Interviewer: A single tyrosine stands out in a site rich in glutamates and arginines on our target, a HigA family addiction module antitoxin. The binder is an antibody Fv.

The target sequence is: MTTTGAEGLGGMRVPKDREPTHPGEMLKEEFLVPLGITQREFAERIGVSYVRLNELVNGRRGVTPSTALRLARALGTSSEFWLRGQMVWDLYRALHDEREARALERIRPIAG

The starting Fv is: VH: QITLKESGPTLVKPTQTLTLTCTVSGFSLWHSSVHWIRQPPGKALEWLGVILRLGKTVYNAAFMSRLTITKDNSKNQVVLTMNNMDPVDTATYYCARSRFGVNGLDYWGQGTLVTVSS VL: DIQMTQSPSSLSASVGDRVTITCKASQDISNQLAWYQQKPGKAPKLLIYDATKRFTGVPDRFSGSGYGTDFTFTISSLQPEDIATYFCQQLESPPFTFGQGTKLEIK

A model of the two together, with the target as the first chain:
């Protein structure tokens, strides 16, 4: 958290050479599996469907603000932890999308 | 080509410590988890534990007191240590990979038979 | 711990037959089930994950179904090379336990 403005896109640190951890993988690997909590039990605890939680932990669904708040409450984290993870994931994928990169090069900064 | 290969002693005496090394190729331990499984002769597979890609370990409670799994991502190695071996621990030991998005052990090593006897 | 009970423990079938193996979990595991094939003297190979999804390179004759506690693995038309032992595994909660296996033989 001490390194603001270090990497191009608005000062966010986005890994250049490694795919960041999807927040769903973070949830599964750092919390659910080590704690021995099943996806079904956790989905019930946070009030979401099993299908929605399963899609998140497998990377087919992102973390929304509602989900981030629910994860934070249940796990004792901040909601920003989950939203920041999602943002880093999304930016990494966008930065490594050739079509997006070419479109971004056409954008000219507004000069005063 | 994705491969995993178990290496270490094939004969261990009772009370000794077993150390097995799983050497991986064709994928990165930064992006995959590695499980250890054993199969006693003629018996079912027993899940021993996993070292998750982010470094946490989870062990089967039946083995937890004598089992340690570590890794070195730069050396492509995962190490199983099992203390106080007993003849009942005779089995073929496998390492196997899991990765994000595929909820199964998608690639296995060939296995190594470890015999525990005097 | 979640116990996985497979049936039958062994079976014989003819080439071309439809083969069905079942796996029952001691508690709800949703779709967190994998099926493996293990040929004699060899390591297991993943066939099915998430109860129904075929892994890369797995022939279409292999399929899986089920949700919750009751799961079925099917070989739609048995081939000679399918002689093996088949295992299920739950991946819902550690320890990630296996079924005891089903030994499949060709008549």
């Amino acid at each position: 958290m001490t390194t603001t403005g270090a990497e191009g896109l608005g000062g966010m640190r986005v890994p250049k050479d490694r795919e960041p951890t999807h927040p769903g993988e973070m949830l599964k690997e750092e919390f659910l599996v080590p704690l021995g909590i099943t996806q079904r039990e956790f989905a019930e605890r946070i009030g979401v469907s099993y299908v929605r939680l399963n899609e998140l932990v497998n990377g087919r669904r992102g973390v929304t603000p509602s989900t981030a708040l629910r994860l934070a409450r249940a796990l004792g984290t901040s909601s920003e932890f989950w939203l920041r993870g999602q943002m880093v994931w999304d930016l990494y994928r966008a930065l490594h999308d050739e079509r997006e990169a070419r479109a971004l090069e056409r954008i000219r900064p507004i000069a005063g | 080509q994705i491969t995993l290969k178990e290496s270490g002693p094939t004969l261990v005496k009772p009370t000794q410590t077993l150390t097995l090394t799983c050497t991986v190729s064709g994928f990165s331990l930064w992006h995959s988890s590695v499980h250890w499984i054993r199969q006693p002769p003629g018996k079912a597979l027993e899940w021993l534990g996993v070292i998750l890609r982010l470094g946490k370990t989870v062990y089967n409670a039946a083995f937890m007191s004598r089992l340690t799994i570590t890794k070195d991502n730069s050396k492509n190695q995962v190490v199983l240590t099992m203390n106080n071996m007993d003849p009942v621990d005779t089995a073929t030991y496998y390492c196997a990979r899991s990765r994000f998005g595929v909820n199964g052990l998608d690639y296995w090593g060939q296995g190594t038979l470890v015999t525990v006897s005097s | 711990d979640i116990q996985m009970t497979q049936s039958p423990s062994s079976l014989s079938a003819s080439v071309g037959d439809r083969v069905t193996i079942t796996c029952k979990a001691s508690q709800d595991i949703s779709n967190q089930l994998a099926w493996y094939q293990q040929k004699p003297g060899k390591a297991p190979k993943l066939l099915i994950y998430d109860a129904t999804k075929r892994f890369t390179g797995v022939p279409d004759r292999f399929s899986g179904s089920g949700y919750g506690t009751d799961f079925t693995f099917t070989i739609s038309s048995l081939q000679p090379e399918d002689i093996a032992t088949y295992f299920c595994q739950q991946l819902e909660s550690p320890p990630f336990t296996f079924g005891q296996g089903t030994k499949l033989e060709i008549k």

Designer: None of these binders has been made or assayed; structures and outcomes alike are predictions. Numbering is sequential along each chain. Antibody residues are marked heavy or light, and all others belong to the target.

Interviewer: Suppose heavy H31N were present. Would the starting design become a poorer binder?

Designer: No, it is predicted to be about as good. This CDR-H1 histidine has no steady contact, and asparagine only brushes target E19, so little changes. The starting design remains the current lead.

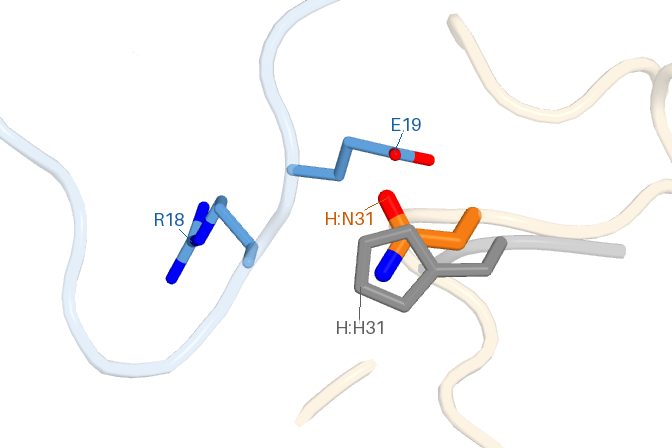
Heavy H31N near target R18 and E19, with the old side chain gray, the new one orange and target residues blue. Here and below, any dashes link polar atoms that lie close in one sampled model; the text counts only contacts that most of the models share.

Interviewer: How do you rate heavy R53L?

Designer: Very harmful, the predictions say. In CDR-H2, the arginine forms a salt bridge with target E25, hydrogen bonds to T21 and lies against E29, with a backbone hydrogen bond there too. Leucine yields no reliable bound structure, probably because it lacks the charge and reach this acidic patch suits.

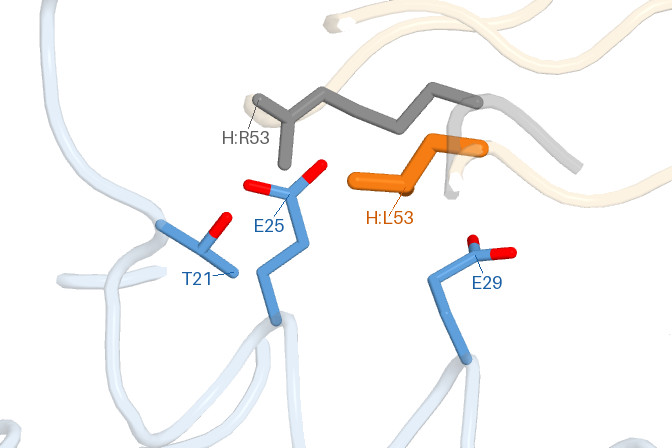
Heavy R53L with target T21, E25 and E29.

Interviewer: Would ordering heavy F100P give me a better binder?

Designer: No, a far worse one is expected. The CDR-H3 phenylalanine rests against target H22, E25, V57, N58 and G59. With proline, the antibody cannot be placed confidently. Proline both removes the aromatic surface and constrains the backbone, and either could be responsible.

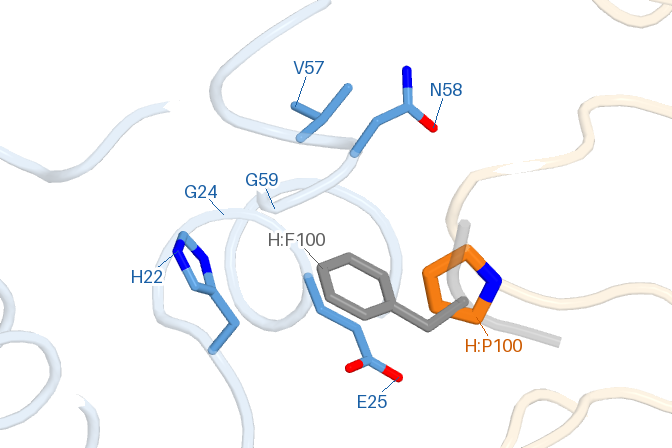
Heavy F100P with target H22, E25, V57, N58 and G59.

Interviewer: What does light E92H do to the interaction?

Designer: It loosens the modelled interaction greatly. The CDR-L3 glutamate touches target T38 and hydrogen bonds to the backbone of Q39 and R40. Histidine leaves the binding arrangement uncertain; its ring may fit poorly so near the target backbone.

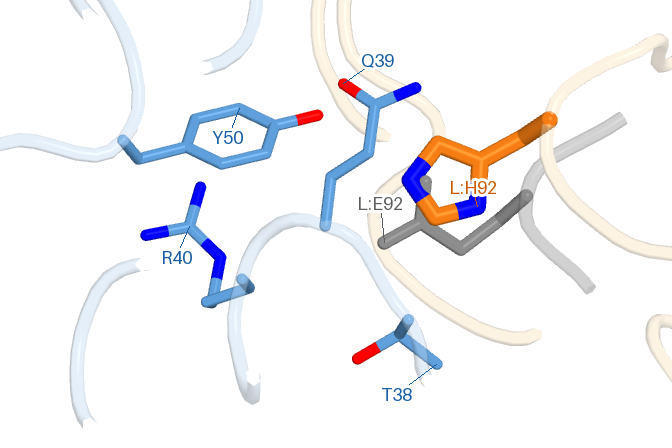
Light E92H with target T38, Q39 and R40.

Interviewer: Evaluate light E92N: better, worse or equivalent?

Designer: A better binder, by prediction. Asparagine keeps the contact with target T38 but gives up the backbone hydrogen bonds. Meanwhile, light Q32 gains hydrogen bonds to target Q39 and Y50, heavy N103 loses its bond to target N58, and light D28 stops packing against target R40. A compact, neutral side chain may let the light chain settle more favorably. Light E92N joins the current lead.

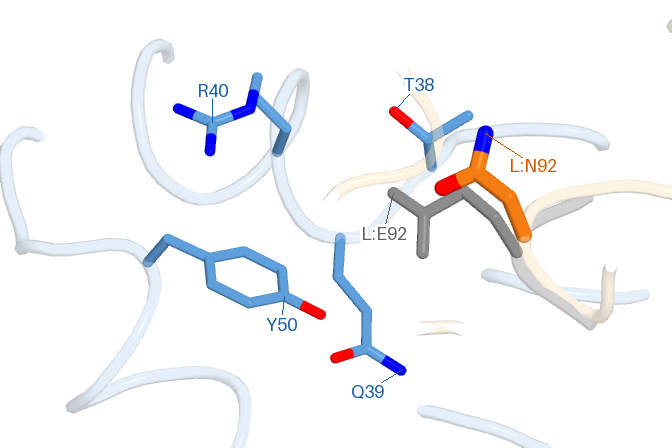
Light E92N with target T38, Q39, R40 and Y50.

Interviewer: Suppose we add light S30F. Would binding be poorer?

Designer: Yes, far poorer, as computed. In the current lead, this CDR-L1 serine hydrogen bonds to target R40 and sits against the site's tyrosine, Y50. Phenylalanine has no hydroxyl and probably crowds the spot, and no dependable complex emerges.

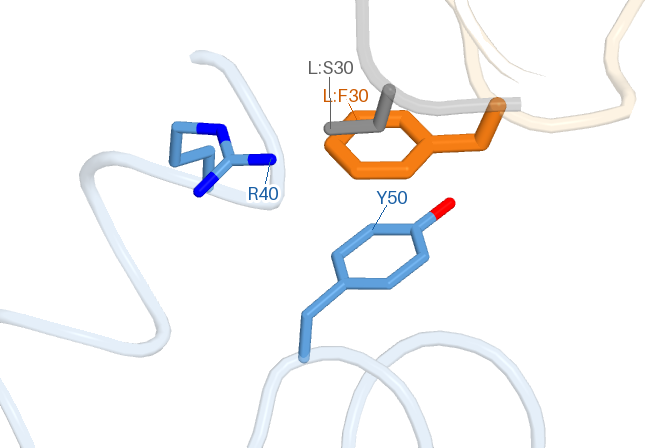
Light S30F with target R40 and Y50.

Interviewer: How do you rate light S30E?

Designer: Very harmful to predicted binding, again without a trustworthy structure. Glutamate might seem a natural partner for target R40, but light D28 already pairs with that arginine. Both replacements are larger than serine, which suggests that space is limited here.

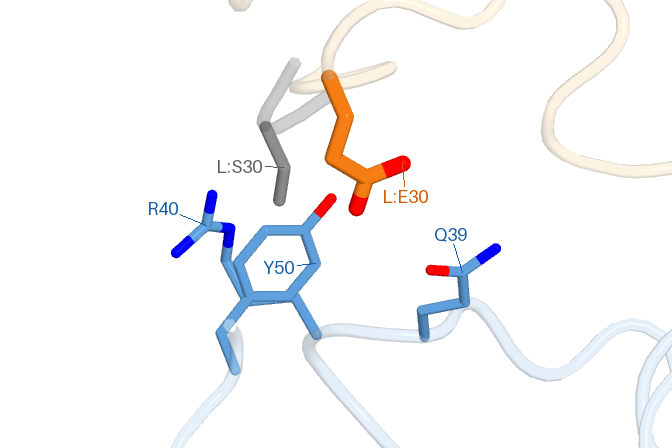
Light S30E with target Q39, R40 and Y50.

Interviewer: Would ordering light S93K give me a better binder than I have now?

Designer: Yes, a better one is predicted. The CDR-L3 serine only grazes target T38, whereas lysine packs against it. No salt bridge appears, so the benefit plausibly comes from the long hydrocarbon portion of the side chain. The current lead now carries light E92N/S93K.

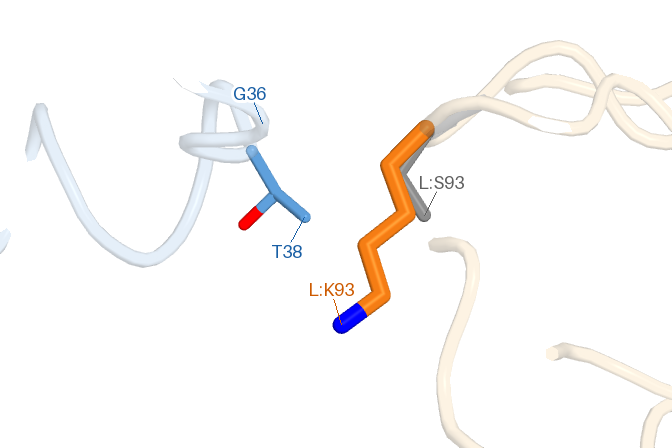
Light S93K with target G36 and T38.

Interviewer: Say what heavy L52F does to the interaction.

Designer: It tightens the modelled interaction. The CDR-H2 leucine touches target E29, V33 and P34, and phenylalanine retains E29 and V33. Nearby, heavy H31 comes to rest against target R18 and E19. Heavy R53 trades its hydrogen bonds with target T21 and E29 for bonding to the E19 backbone, and heavy S33 loses its bond to target E29. The gain may reflect this resettling around the larger ring. Heavy L52F is carried forward.

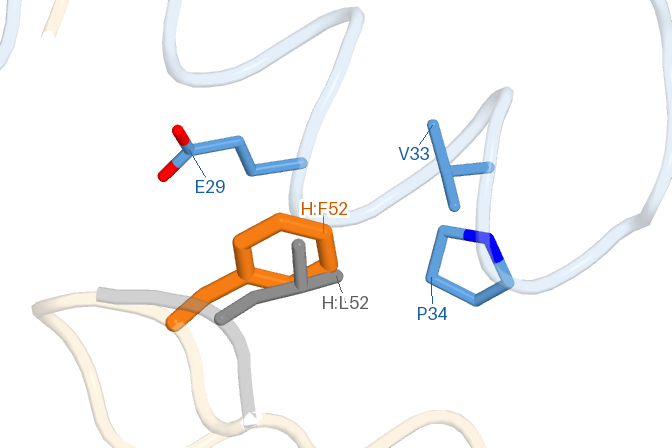
Heavy L52F with target E29, V33 and P34.

Interviewer: Evaluate light K93G: better, worse or equivalent?

Designer: Far worse, by prediction. Glycine loses the lysine's contact with target T38. Light S30 also loses its hydrogen bond to target R40, and heavy R53 its packing against target T21. New CDR-H3 contacts with target G24, V57 and N58 apparently do not compensate. Together with the serine result, this suggests that reaching T38 matters, though glycine may also slacken the loop.

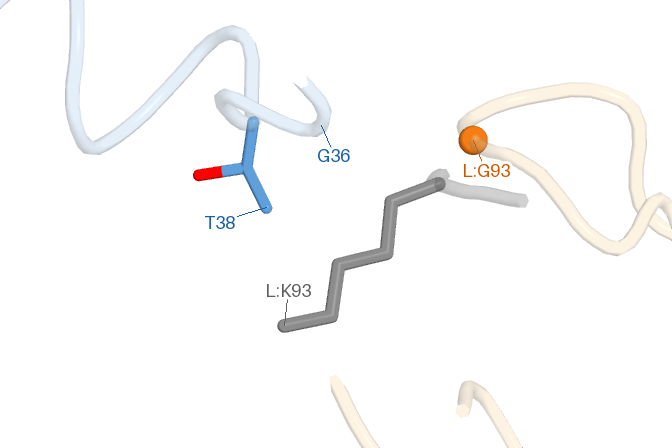
Light K93G with target G36 and T38.

Interviewer: Briefly, how does heavy W30T change binding?

Designer: It sharply erodes predicted binding. The CDR-H1 tryptophan lies against target R18, and a broad aromatic face is a good partner for arginine. Threonine seems too short to hold that contact, and heavy H31 loses its packing against target R18 as well.

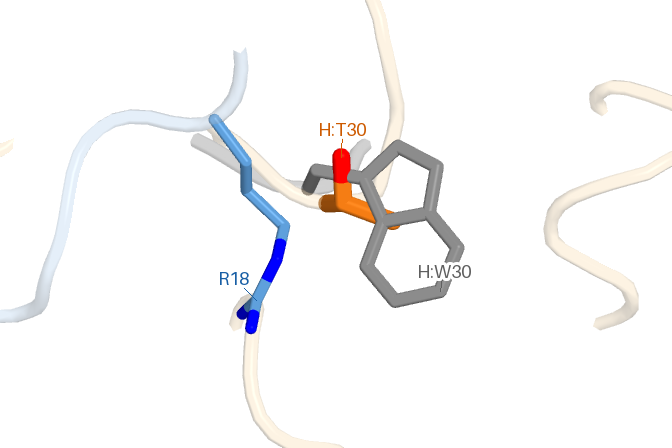
Heavy W30T with target R18.

Interviewer: Suppose heavy G104A were present. Would this be a poorer binder?

Designer: No, it is expected to be about as good as before. Neither residue makes steady contact with the target from this CDR-H3 position, and the loop seems to accommodate a methyl group. The current lead keeps glycine.

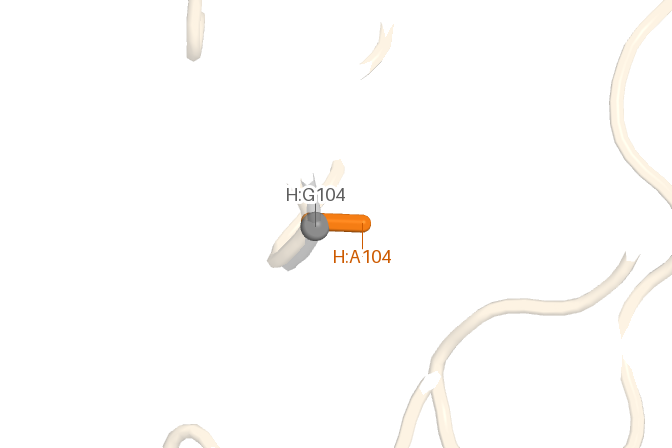
Heavy G104A, with no target residue close enough to be drawn.

Interviewer: How do you rate heavy G101L?

Designer: Very harmful, according to the predictions. This CDR-H3 glycine just skims target N58, and leucine gives no convincing complex. So faint a contact does not explain the loss. There may be no room for a large side chain, or the loop may need backbone angles that favor glycine.

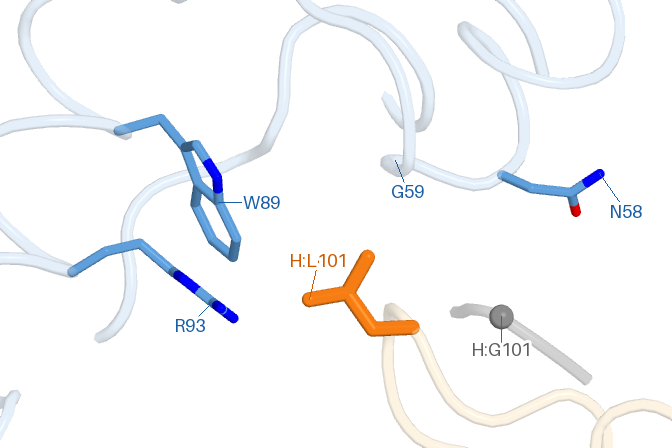
Heavy G101L with target N58, G59, W89 and R93.

Interviewer: Would ordering heavy R53F give me a better binder?

Designer: No, a far worse one is predicted. Phenylalanine lies against target T21, E25 and E29, and heavy S33 regains its hydrogen bond to target E29. However, the arginine's salt bridge to target E25 and its bond to the E19 backbone disappear. As with leucine, hydrophobic bulk appears unable to replace charge and hydrogen bonding.

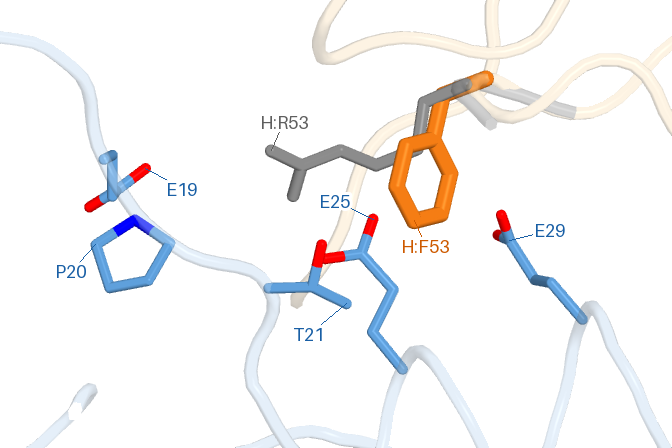
Heavy R53F with target E19, T21, E25 and E29.

Interviewer: What does heavy H31Q do to the interaction?

Designer: Nothing notable; the modelled interaction holds. Histidine now packs against target R18 and E19, while glutamine only brushes them, so that packing probably contributes little. This fits the neutral result for asparagine, and histidine stays.

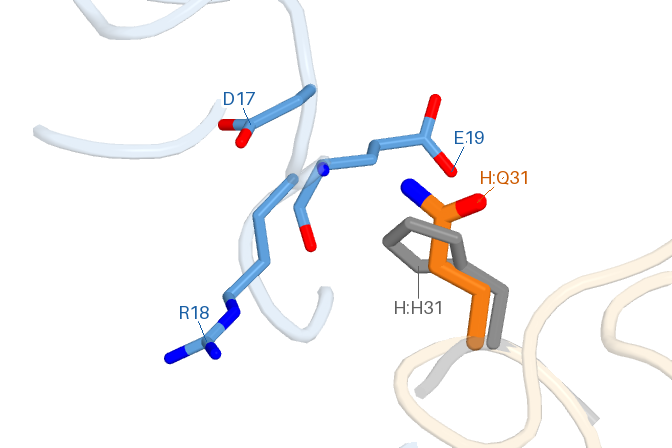
Heavy H31Q with target D17, R18 and E19.

Interviewer: Which design comes out best overall?

Designer: The one with heavy L52F and light E92N/S93K, which is predicted to bind far better than the start and has a confidently modelled interface.

Its sequence is: VH: QITLKESGPTLVKPTQTLTLTCTVSGFSLWHSSVHWIRQPPGKALEWLGVIFRLGKTVYNAAFMSRLTITKDNSKNQVVLTMNNMDPVDTATYYCARSRFGVNGLDYWGQGTLVTVSS VL: DIQMTQSPSSLSASVGDRVTITCKASQDISNQLAWYQQKPGKAPKLLIYDATKRFTGVPDRFSGSGYGTDFTFTISSLQPEDIATYFCQQLNKPPFTFGQGTKLEIK

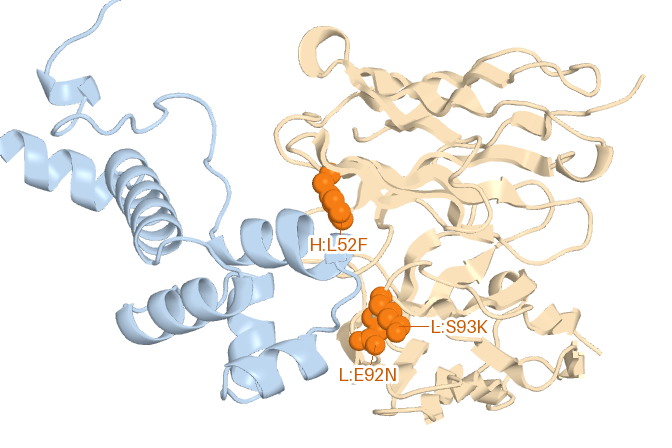
The whole final complex, with the target pale blue, the binder pale orange and side chains that differ from the start as orange spheres.

Interviewer: What does this target want from a binder?

Designer: On the heavy chain, the predictions favor arginine at 53 to pair with target E25, supported by aromatic side chains: tryptophan at 30 against target R18, phenylalanine at 52 against target E29 and V33, and phenylalanine at 100 among target H22, E25, N58, G59 and W89.

On the light chain, they favor a small serine at 30 beside target R40 and Y50, with a compact asparagine at 92 and a long lysine at 93 meeting target T38.

Heavy 31 and 104 tolerate the modest mutations tried. The predictions argue against hydrophobic replacements at heavy 53, losing the rings at heavy 30 or 100, bulk at light 30 or heavy 101, histidine at light 92 and glycine at light 93.